# Mutational analysis of a minibinder against a C40 family peptidase

The target is a C40 family peptidase from Prevotellaceae.

Target sequence: MTGASLVDRAKDFLGRPYHYGSKGPSSFDCSGFTGYVYKSMNIKIGASSRDQWQEGIAIDDKEDVKVGDLVFFGSNSHYIGHVGIVCEVKGNGDFKFIHSSIARGVTISDIEDDYYTRKYRGARRILGDY

Starting binder sequence: GEEEESEEEKKLKARAMKNAYAGIKALQKKKGKSDKWFKKMMKKAKKAIEEEPDIKLDEFLHEIEQMQ

Backbone model:
Amino acid sequence: MTGASLVDRAKDFLGRPYHYGSKGPSSFDCSGFTGYVYKSMNIKIGASSRDQWQEGIAIDDKEDVKVGDLVFFGSNSHYIGHVGIVCEVKGNGDFKFIHSSIARGVTISDIEDDYYTRKYRGARRILGDY
Amino acid sequence: GEEEESEEEKKLKARAMKNAYAGIKALQKKKGKSDKWFKKMMKKAKKAIEEEPDIKLDEFLHEIEQMQ
């Protein structure tokens, strides 16, 4: 319920460009985007992807992600460099996420893309409804 | 595989390079760093873009921001 509303809000920004250090609404870096979307729902999260990686409840299995969860990517679990928001759960550990890509701006990508699968590190649930 | 690039991929890497340039230039100004430092950081950014721009470049830019 709340996750669907968060994602509807996030989709309002599809196509906005990536700019380093930007926190919206005209442009976003990766954690600025997630932070802005959550803030619009009156939920404050950390300023960087590394800060956000420490928040909420850890979701260890990709099969357990829900719409609205934060999903994280990096060289390993100690070096998180990118974050997005789950926008569609496809089942079987597959999902789509909305994020500010340095190359594409705010866009939807699929975890099945090998580029993201290899660097996926985990998810965090911020929405404290369960 | 990784040795081949489409025209679309080249354009996406160019956009990432433009964003890296802007970010590192802003950090140079904020931290009072030399042009030699700027060139060094751009060389590292180019390597990150060739590998994994959404991941390694974001990691790198964040690290630079935290440096004294």

All structures and outcomes described here are computed predictions rather than measurements, and real binding may differ.

## 1. Asp54Tyr+Leu57Asn

Predicted binding after Asp54Tyr+Leu57Asn is weaker than for the starting design, which serves as the reference until a mutant improves on it. In binder helix 3, Asp54 hydrogen-bonds to target His82, Ser101, Ile102, Tyr115 and Tyr116, while Leu57 rests against target Ile102. The mutant cannot be placed reliably. A bulky ring at a polar site and an amide at a hydrophobic one could each be responsible.

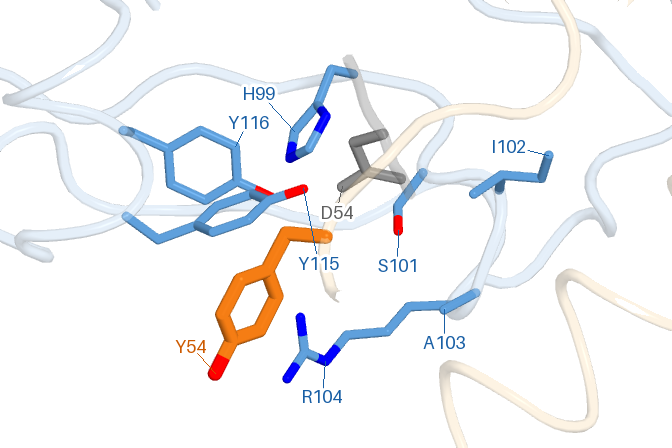
Asp54Tyr overlaid on the reference pose, with the old side chain gray, the new one orange, and target residues including Ser101, Ile102 and Tyr115 blue. These views use one predicted model apiece and draw its polar contacts as dashes; the text counts only contacts that most of the models share.

## 2. Arg15Gly+His62Tyr

If the binder acquires Arg15Gly+His62Tyr, the complex is expected to be less stable. Both original residues are peripheral: Arg15 grazes target Ile102 and Ala103, and His62 grazes target Tyr20 and Arg50. These slight contacts do not explain why the mutant lacks a dependable pose, although glycine may destabilize helix 1.

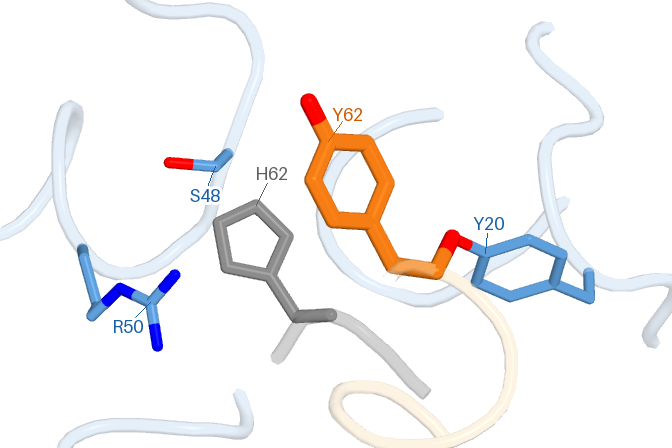
His62Tyr beside target Tyr20, Ser48 and Arg50.

## 3. Glu59Val

Carrying Glu59Val, the binder forms a weaker predicted interaction than the reference does. Glu59, in helix 3, hydrogen-bonds to the side chain and backbone of target Ser75 and lies against Tyr79 and Gly81. Valine is shorter and its side chain cannot form these bonds, which probably explains why no well-defined complex emerges.

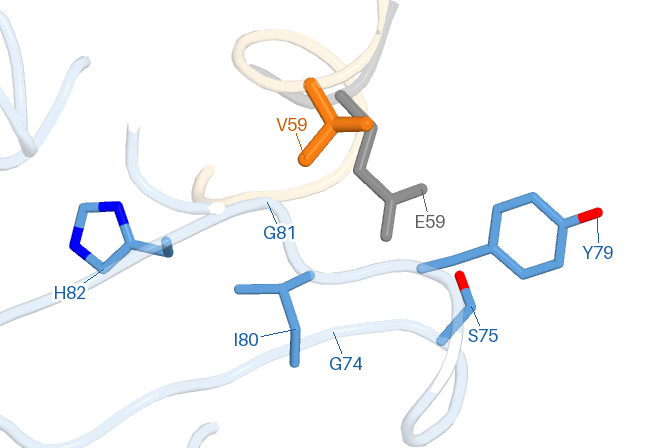
Glu59Val overlaid on the reference pose, near target Ser75, Tyr79 and Gly81.

## 4. Asp54Tyr+Asp58Glu

Computed binding after Asp54Tyr+Asp58Glu is about the same, so neither mutation is kept. The binder shifts, however, and Tyr54 finds no consistent partner. Whereas Asp58 hydrogen-bonds to target Tyr18 and His82, Glu58 meets target Tyr115 and forms salt bridges with Arg118 and Lys119, while binder Glu52 loses its bridge to Arg118. The new charge pairs may compensate for the lost hydrogen bonds.

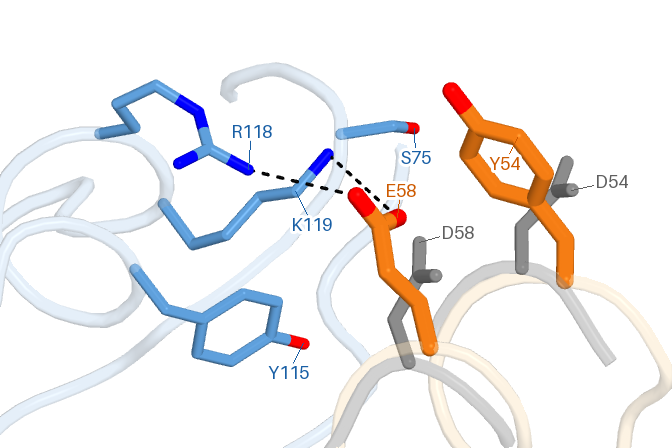
Asp54Tyr+Asp58Glu near target Tyr115, Arg118 and Lys119, with the reference binder overlaid on the new pose.

## 5. Glu52Ala

With Glu52Ala, the complex is predicted to be about as stable as before, and the reference stands. Glu52, in the loop preceding helix 3, forms salt bridges with target Arg118 and Lys119 and touches Tyr115. Alanine keeps only the tyrosine contact. The bridges apparently contribute little, as is common for charge pairs exposed to water.

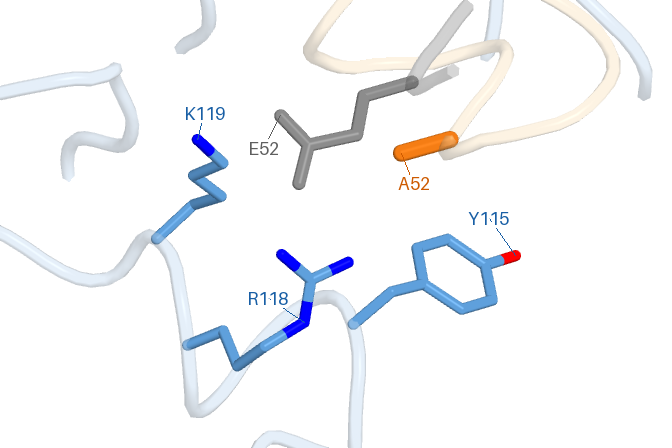
Glu52Ala beside target Tyr115, Arg118 and Lys119.

## 6. Leu12Ala

The binder carrying Leu12Ala roughly matches the reference in its modelled interaction and is not adopted. Leu12, in helix 1, lies against target Ala103 and Arg104, whereas alanine reaches only Arg104. Elsewhere, the backbone of binder Ile55 gains a hydrogen bond to target Tyr115. A large side chain seems dispensable at position 12.

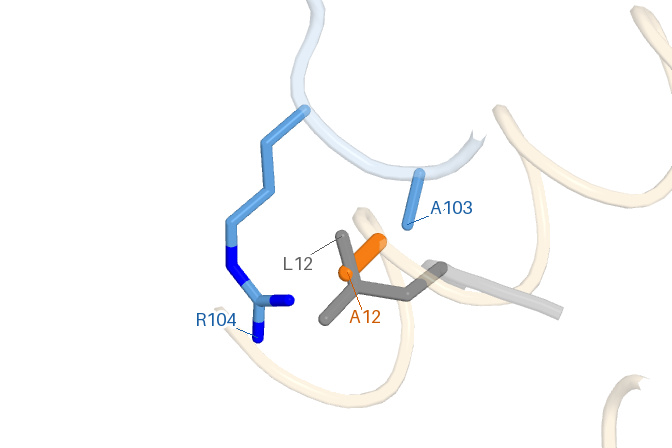
Leu12Ala beside target Ala103 and Arg104.

## 7. Glu51Tyr+Asp54Tyr

Binding after Glu51Tyr+Asp54Tyr is predicted to be weaker. Glu51, in helix 2, only brushes target Tyr115, while Asp54 has polar partners that include target Ser101 and Tyr116. The mutant has no reliable placement. Tyr54 is the likelier cause because mutant 1 shares it, although it is never tested alone and is tolerated in the shifted pose of mutant 4.

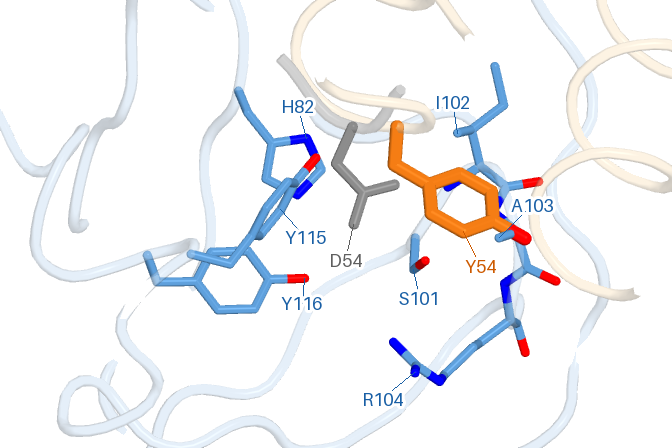
Asp54Tyr overlaid on the reference pose, among target His82, Ser101, Tyr115 and Tyr116.

## 8. Glu52Asp

Should the binder acquire Glu52Asp, the expected stability of the complex stays about the same, and the reference is retained. The shorter side chain exchanges salt bridges with target Arg118 and Lys119 for a hydrogen bond to Tyr115. Like the alanine mutant, this suggests that binder position 52 can do without those bridges.

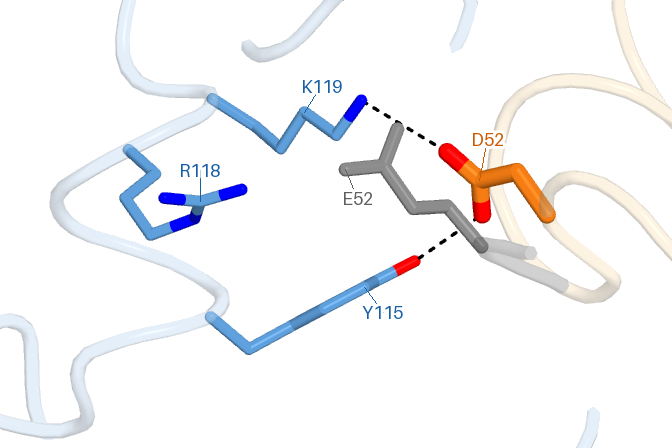
Glu52Asp beside target Tyr115, Arg118 and Lys119.

## 9. Asp58Val

Carrying Asp58Val, the binder forms a stronger predicted interaction and becomes the new reference. This helix 3 position gives up hydrogen bonds to target Tyr18 and His82 and instead contacts Ile102. Binder Lys56 also gains a hydrogen bond to target Ser75. Valine plausibly suits the hydrophobic isoleucine and avoids the cost of stripping water from a carboxylate, a cost that hydrogen bonds do not always repay.

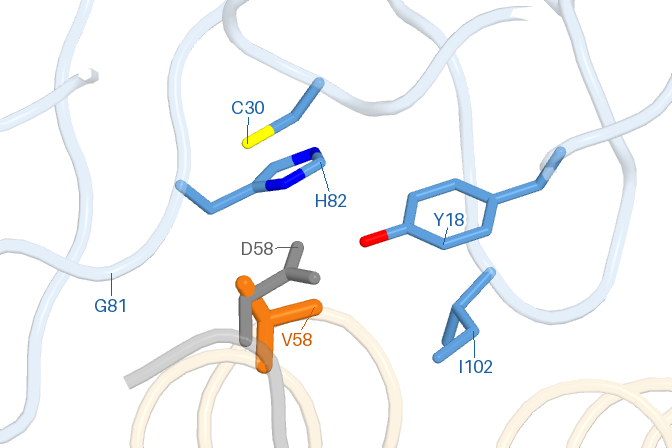
Asp58Val among target Tyr18, His82 and Ile102.

## 10. Leu12His+Glu52Asp

Modelled binding after Leu12His+Glu52Asp is weaker than for the new reference. There, Leu12 contacts target Ala103 and Arg104, and Glu52 contacts target Tyr115 and Lys119; the mutant's placement is uncertain. Since Glu52Asp alone is neutral in the starting design, suspicion falls on histidine, whose rigid polar ring may fit poorly where leucine or alanine is accepted.

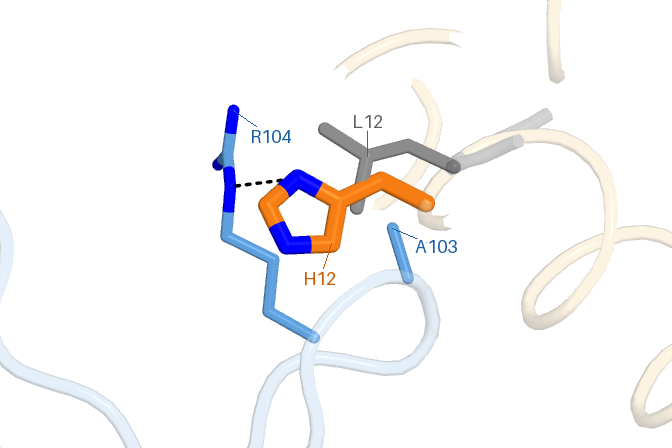
Leu12His beside target Ala103 and Arg104.

## 11. Gly23Ala+Pro53Asp

Once the binder acquires Gly23Ala+Pro53Asp, the complex is predicted to be far more stable, and both mutations join Asp58Val in the reference. In helix 1, Gly23 hardly reaches target Tyr20, but the alanine methyl group rests against it. In the binder loop, Pro53 merely skims target Ile102, whereas Asp53 lies against target Tyr115, hydrogen-bonds to it and forms a salt bridge with Lys119.

Elsewhere, binder Glu8 pairs with target Arg104, and binder Asp54 loses its hydrogen bond to target Ser101. Better packing, a steadier helix and the new polar contacts may all contribute, but this mutant does not separate them.

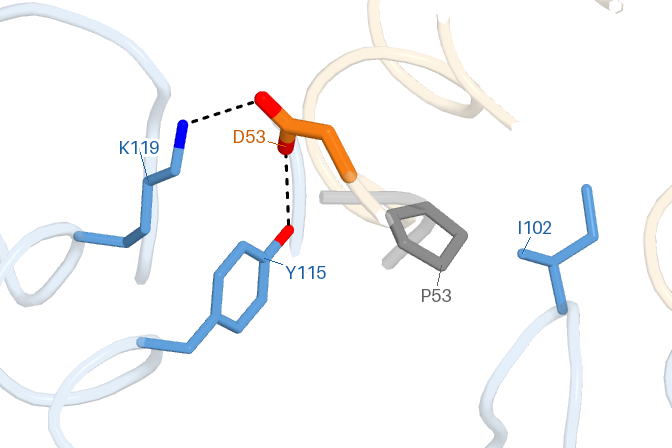
Pro53Asp near target Ile102, Tyr115 and Lys119.

## 12. Leu12Ala+His62Asn

With Leu12Ala+His62Asn, the binder's computed interaction approximately matches that of the reference, and neither mutation is carried forward. Ala12 loses most of the leucine's contact with target Ala103 and Arg104. In helix 3, Asn62 hydrogen-bonds to target Tyr20, against which the histidine simply rests. Both positions appear to tolerate these smaller residues, though opposing effects could be cancelling.

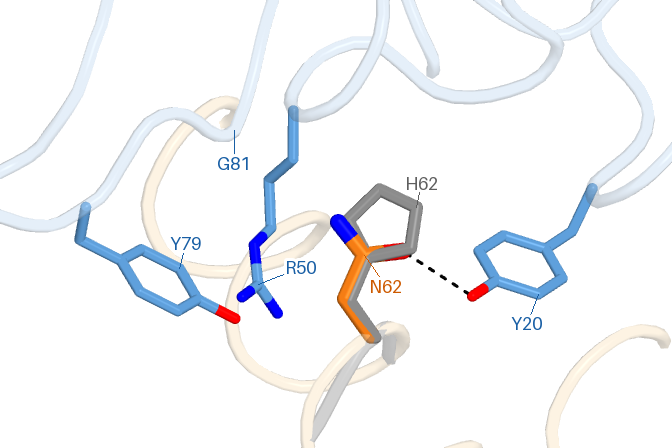
His62Asn near target Tyr20, Arg50 and Tyr79.

## 13. Asp53Pro+Asp54Glu

Predicted binding after Asp53Pro+Asp54Glu is far weaker. Pro53 still touches target Tyr115 but loses the hydrogen bond to it and the salt bridge with Lys119. The longer Glu54 gains hydrogen bonds to target His82, Ser101 and the Ile102 backbone, while binder Ile55 loses its packing against target Tyr115 and Tyr116. The added bonds apparently cannot offset the losses on either side, although either mutation could be responsible.

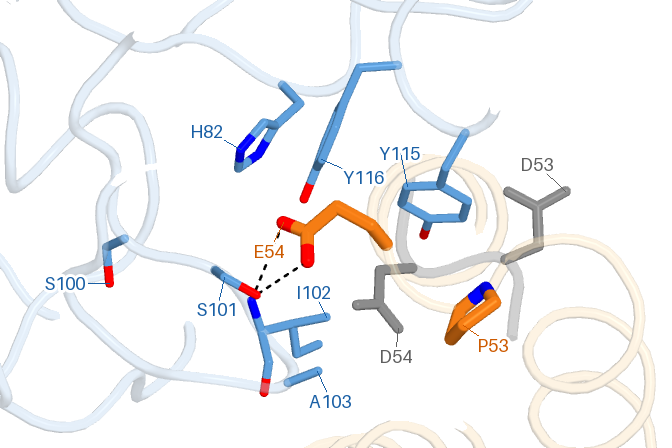
Asp53Pro+Asp54Glu among target His82, Ser101, Ile102 and Tyr115.

## 14. Ala23Val+Leu61Ala

Assuming the binder acquires Ala23Val+Leu61Ala, the complex is expected to be much less stable. Ala23 and Leu61 both contact target Tyr20, from helices 1 and 3 respectively, and the mutant yields no trustworthy pose. Branched valine may crowd the ring, while alanine at position 61 may leave it poorly covered.

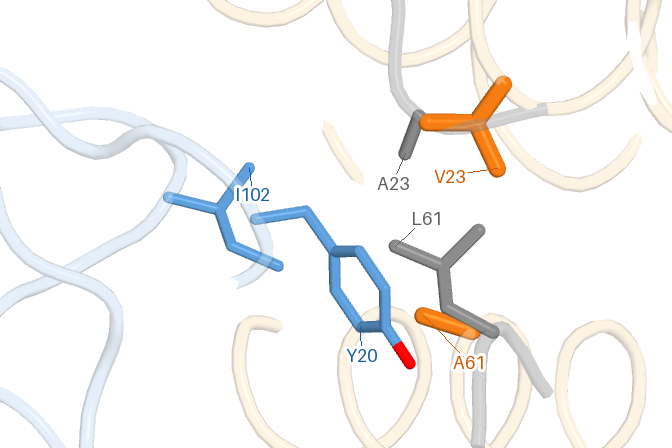
Ala23Val+Leu61Ala near target Tyr20 and Ile102.

## 15. Leu12Ala+Asp53Ala

Carrying Leu12Ala+Asp53Ala, the binder is predicted to interact far more weakly than the reference. Ala12 keeps contact with target Arg104 but not Ala103. Ala53 loses the polar bonds to target Tyr115 and Lys119 and makes only glancing contacts, while binder Ile55 no longer packs against target His82 and Tyr116. Because Leu12Ala is tolerated in mutants 6 and 12, removal of Asp53 is the probable cause, consistent with mutant 13.

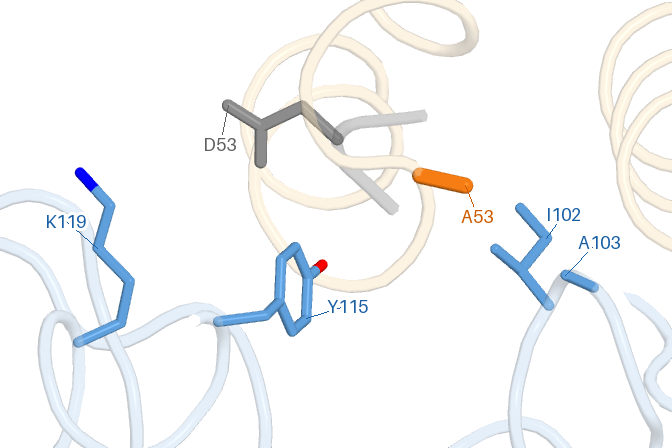
Asp53Ala near target Ile102, Ala103, Tyr115 and Lys119.

## 16. Leu57Val+Leu61Arg

Computed binding after Leu57Val+Leu61Arg is much weaker. In the reference, these helix 3 leucines cover target Ile102 and Tyr20, respectively; the mutant cannot be positioned with confidence. Valine has less reach and favors helices less, and arginine brings charge to a hydrophobic contact, so either could disrupt this face of the binder.

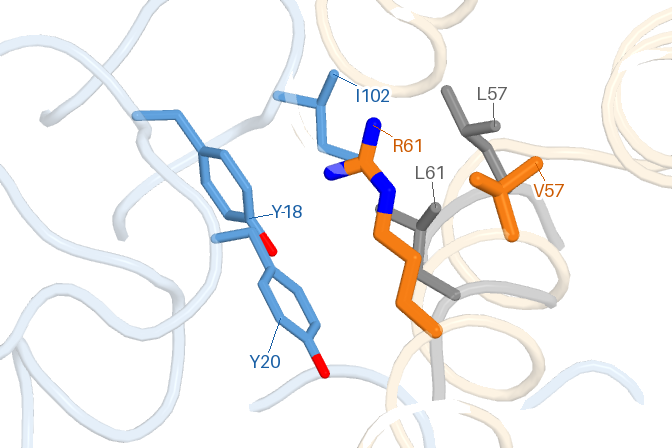
Leu57Val+Leu61Arg near target Tyr18, Tyr20 and Ile102.

## The final design and the target's preferences

The best design is mutant 11, which carries Gly23Ala+Pro53Asp+Asp58Val. Its interface is modelled with confidence, and its predicted binding is far stronger than that of the starting design.

Final binder sequence: GEEEESEEEKKLKARAMKNAYAAIKALQKKKGKSDKWFKKMMKKAKKAIEEEDDIKLVEFLHEIEQMQ

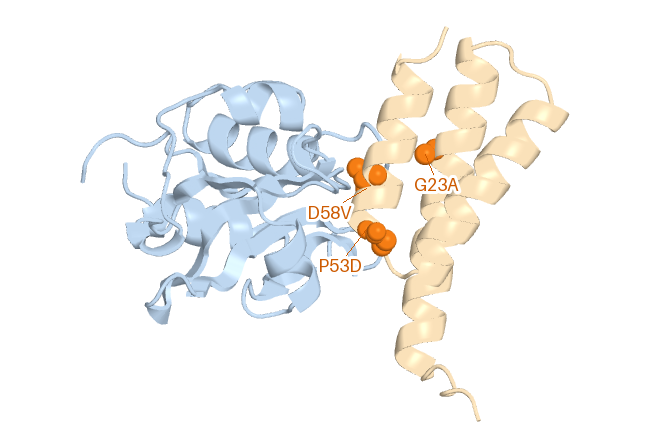
The final complex, with the target pale blue, the binder pale orange and the side chains that differ from the start as orange spheres.

The predictions favor a hydrophobic binder face over target Tyr20 and Ile102, with a small Ala23 and a larger Leu61 against the tyrosine, and Leu57 and Val58 against the isoleucine. They also favor two acidic binder residues: Asp53 for target Tyr115 and Lys119, and Glu59 for target Ser75. Only the preferences at positions 58 and 59 rest on single mutations; the others are inferred from pairs. Binder Ile55, nestled against target Phe73, Tyr115 and Tyr116, and binder Asn19, bonded to the target Ile102 backbone, also appear central but are untested.

Binder positions 12, 52 and 62 accept the smaller residues tried, without predicted gain. The predictions argue against removing the carboxylate at 53 or 59 and, less specifically, against histidine at 12, glycine at 15 paired with tyrosine at 62, larger residues at 23 or 54, and shorter, polar or charged replacements for the leucines at 57 and 61.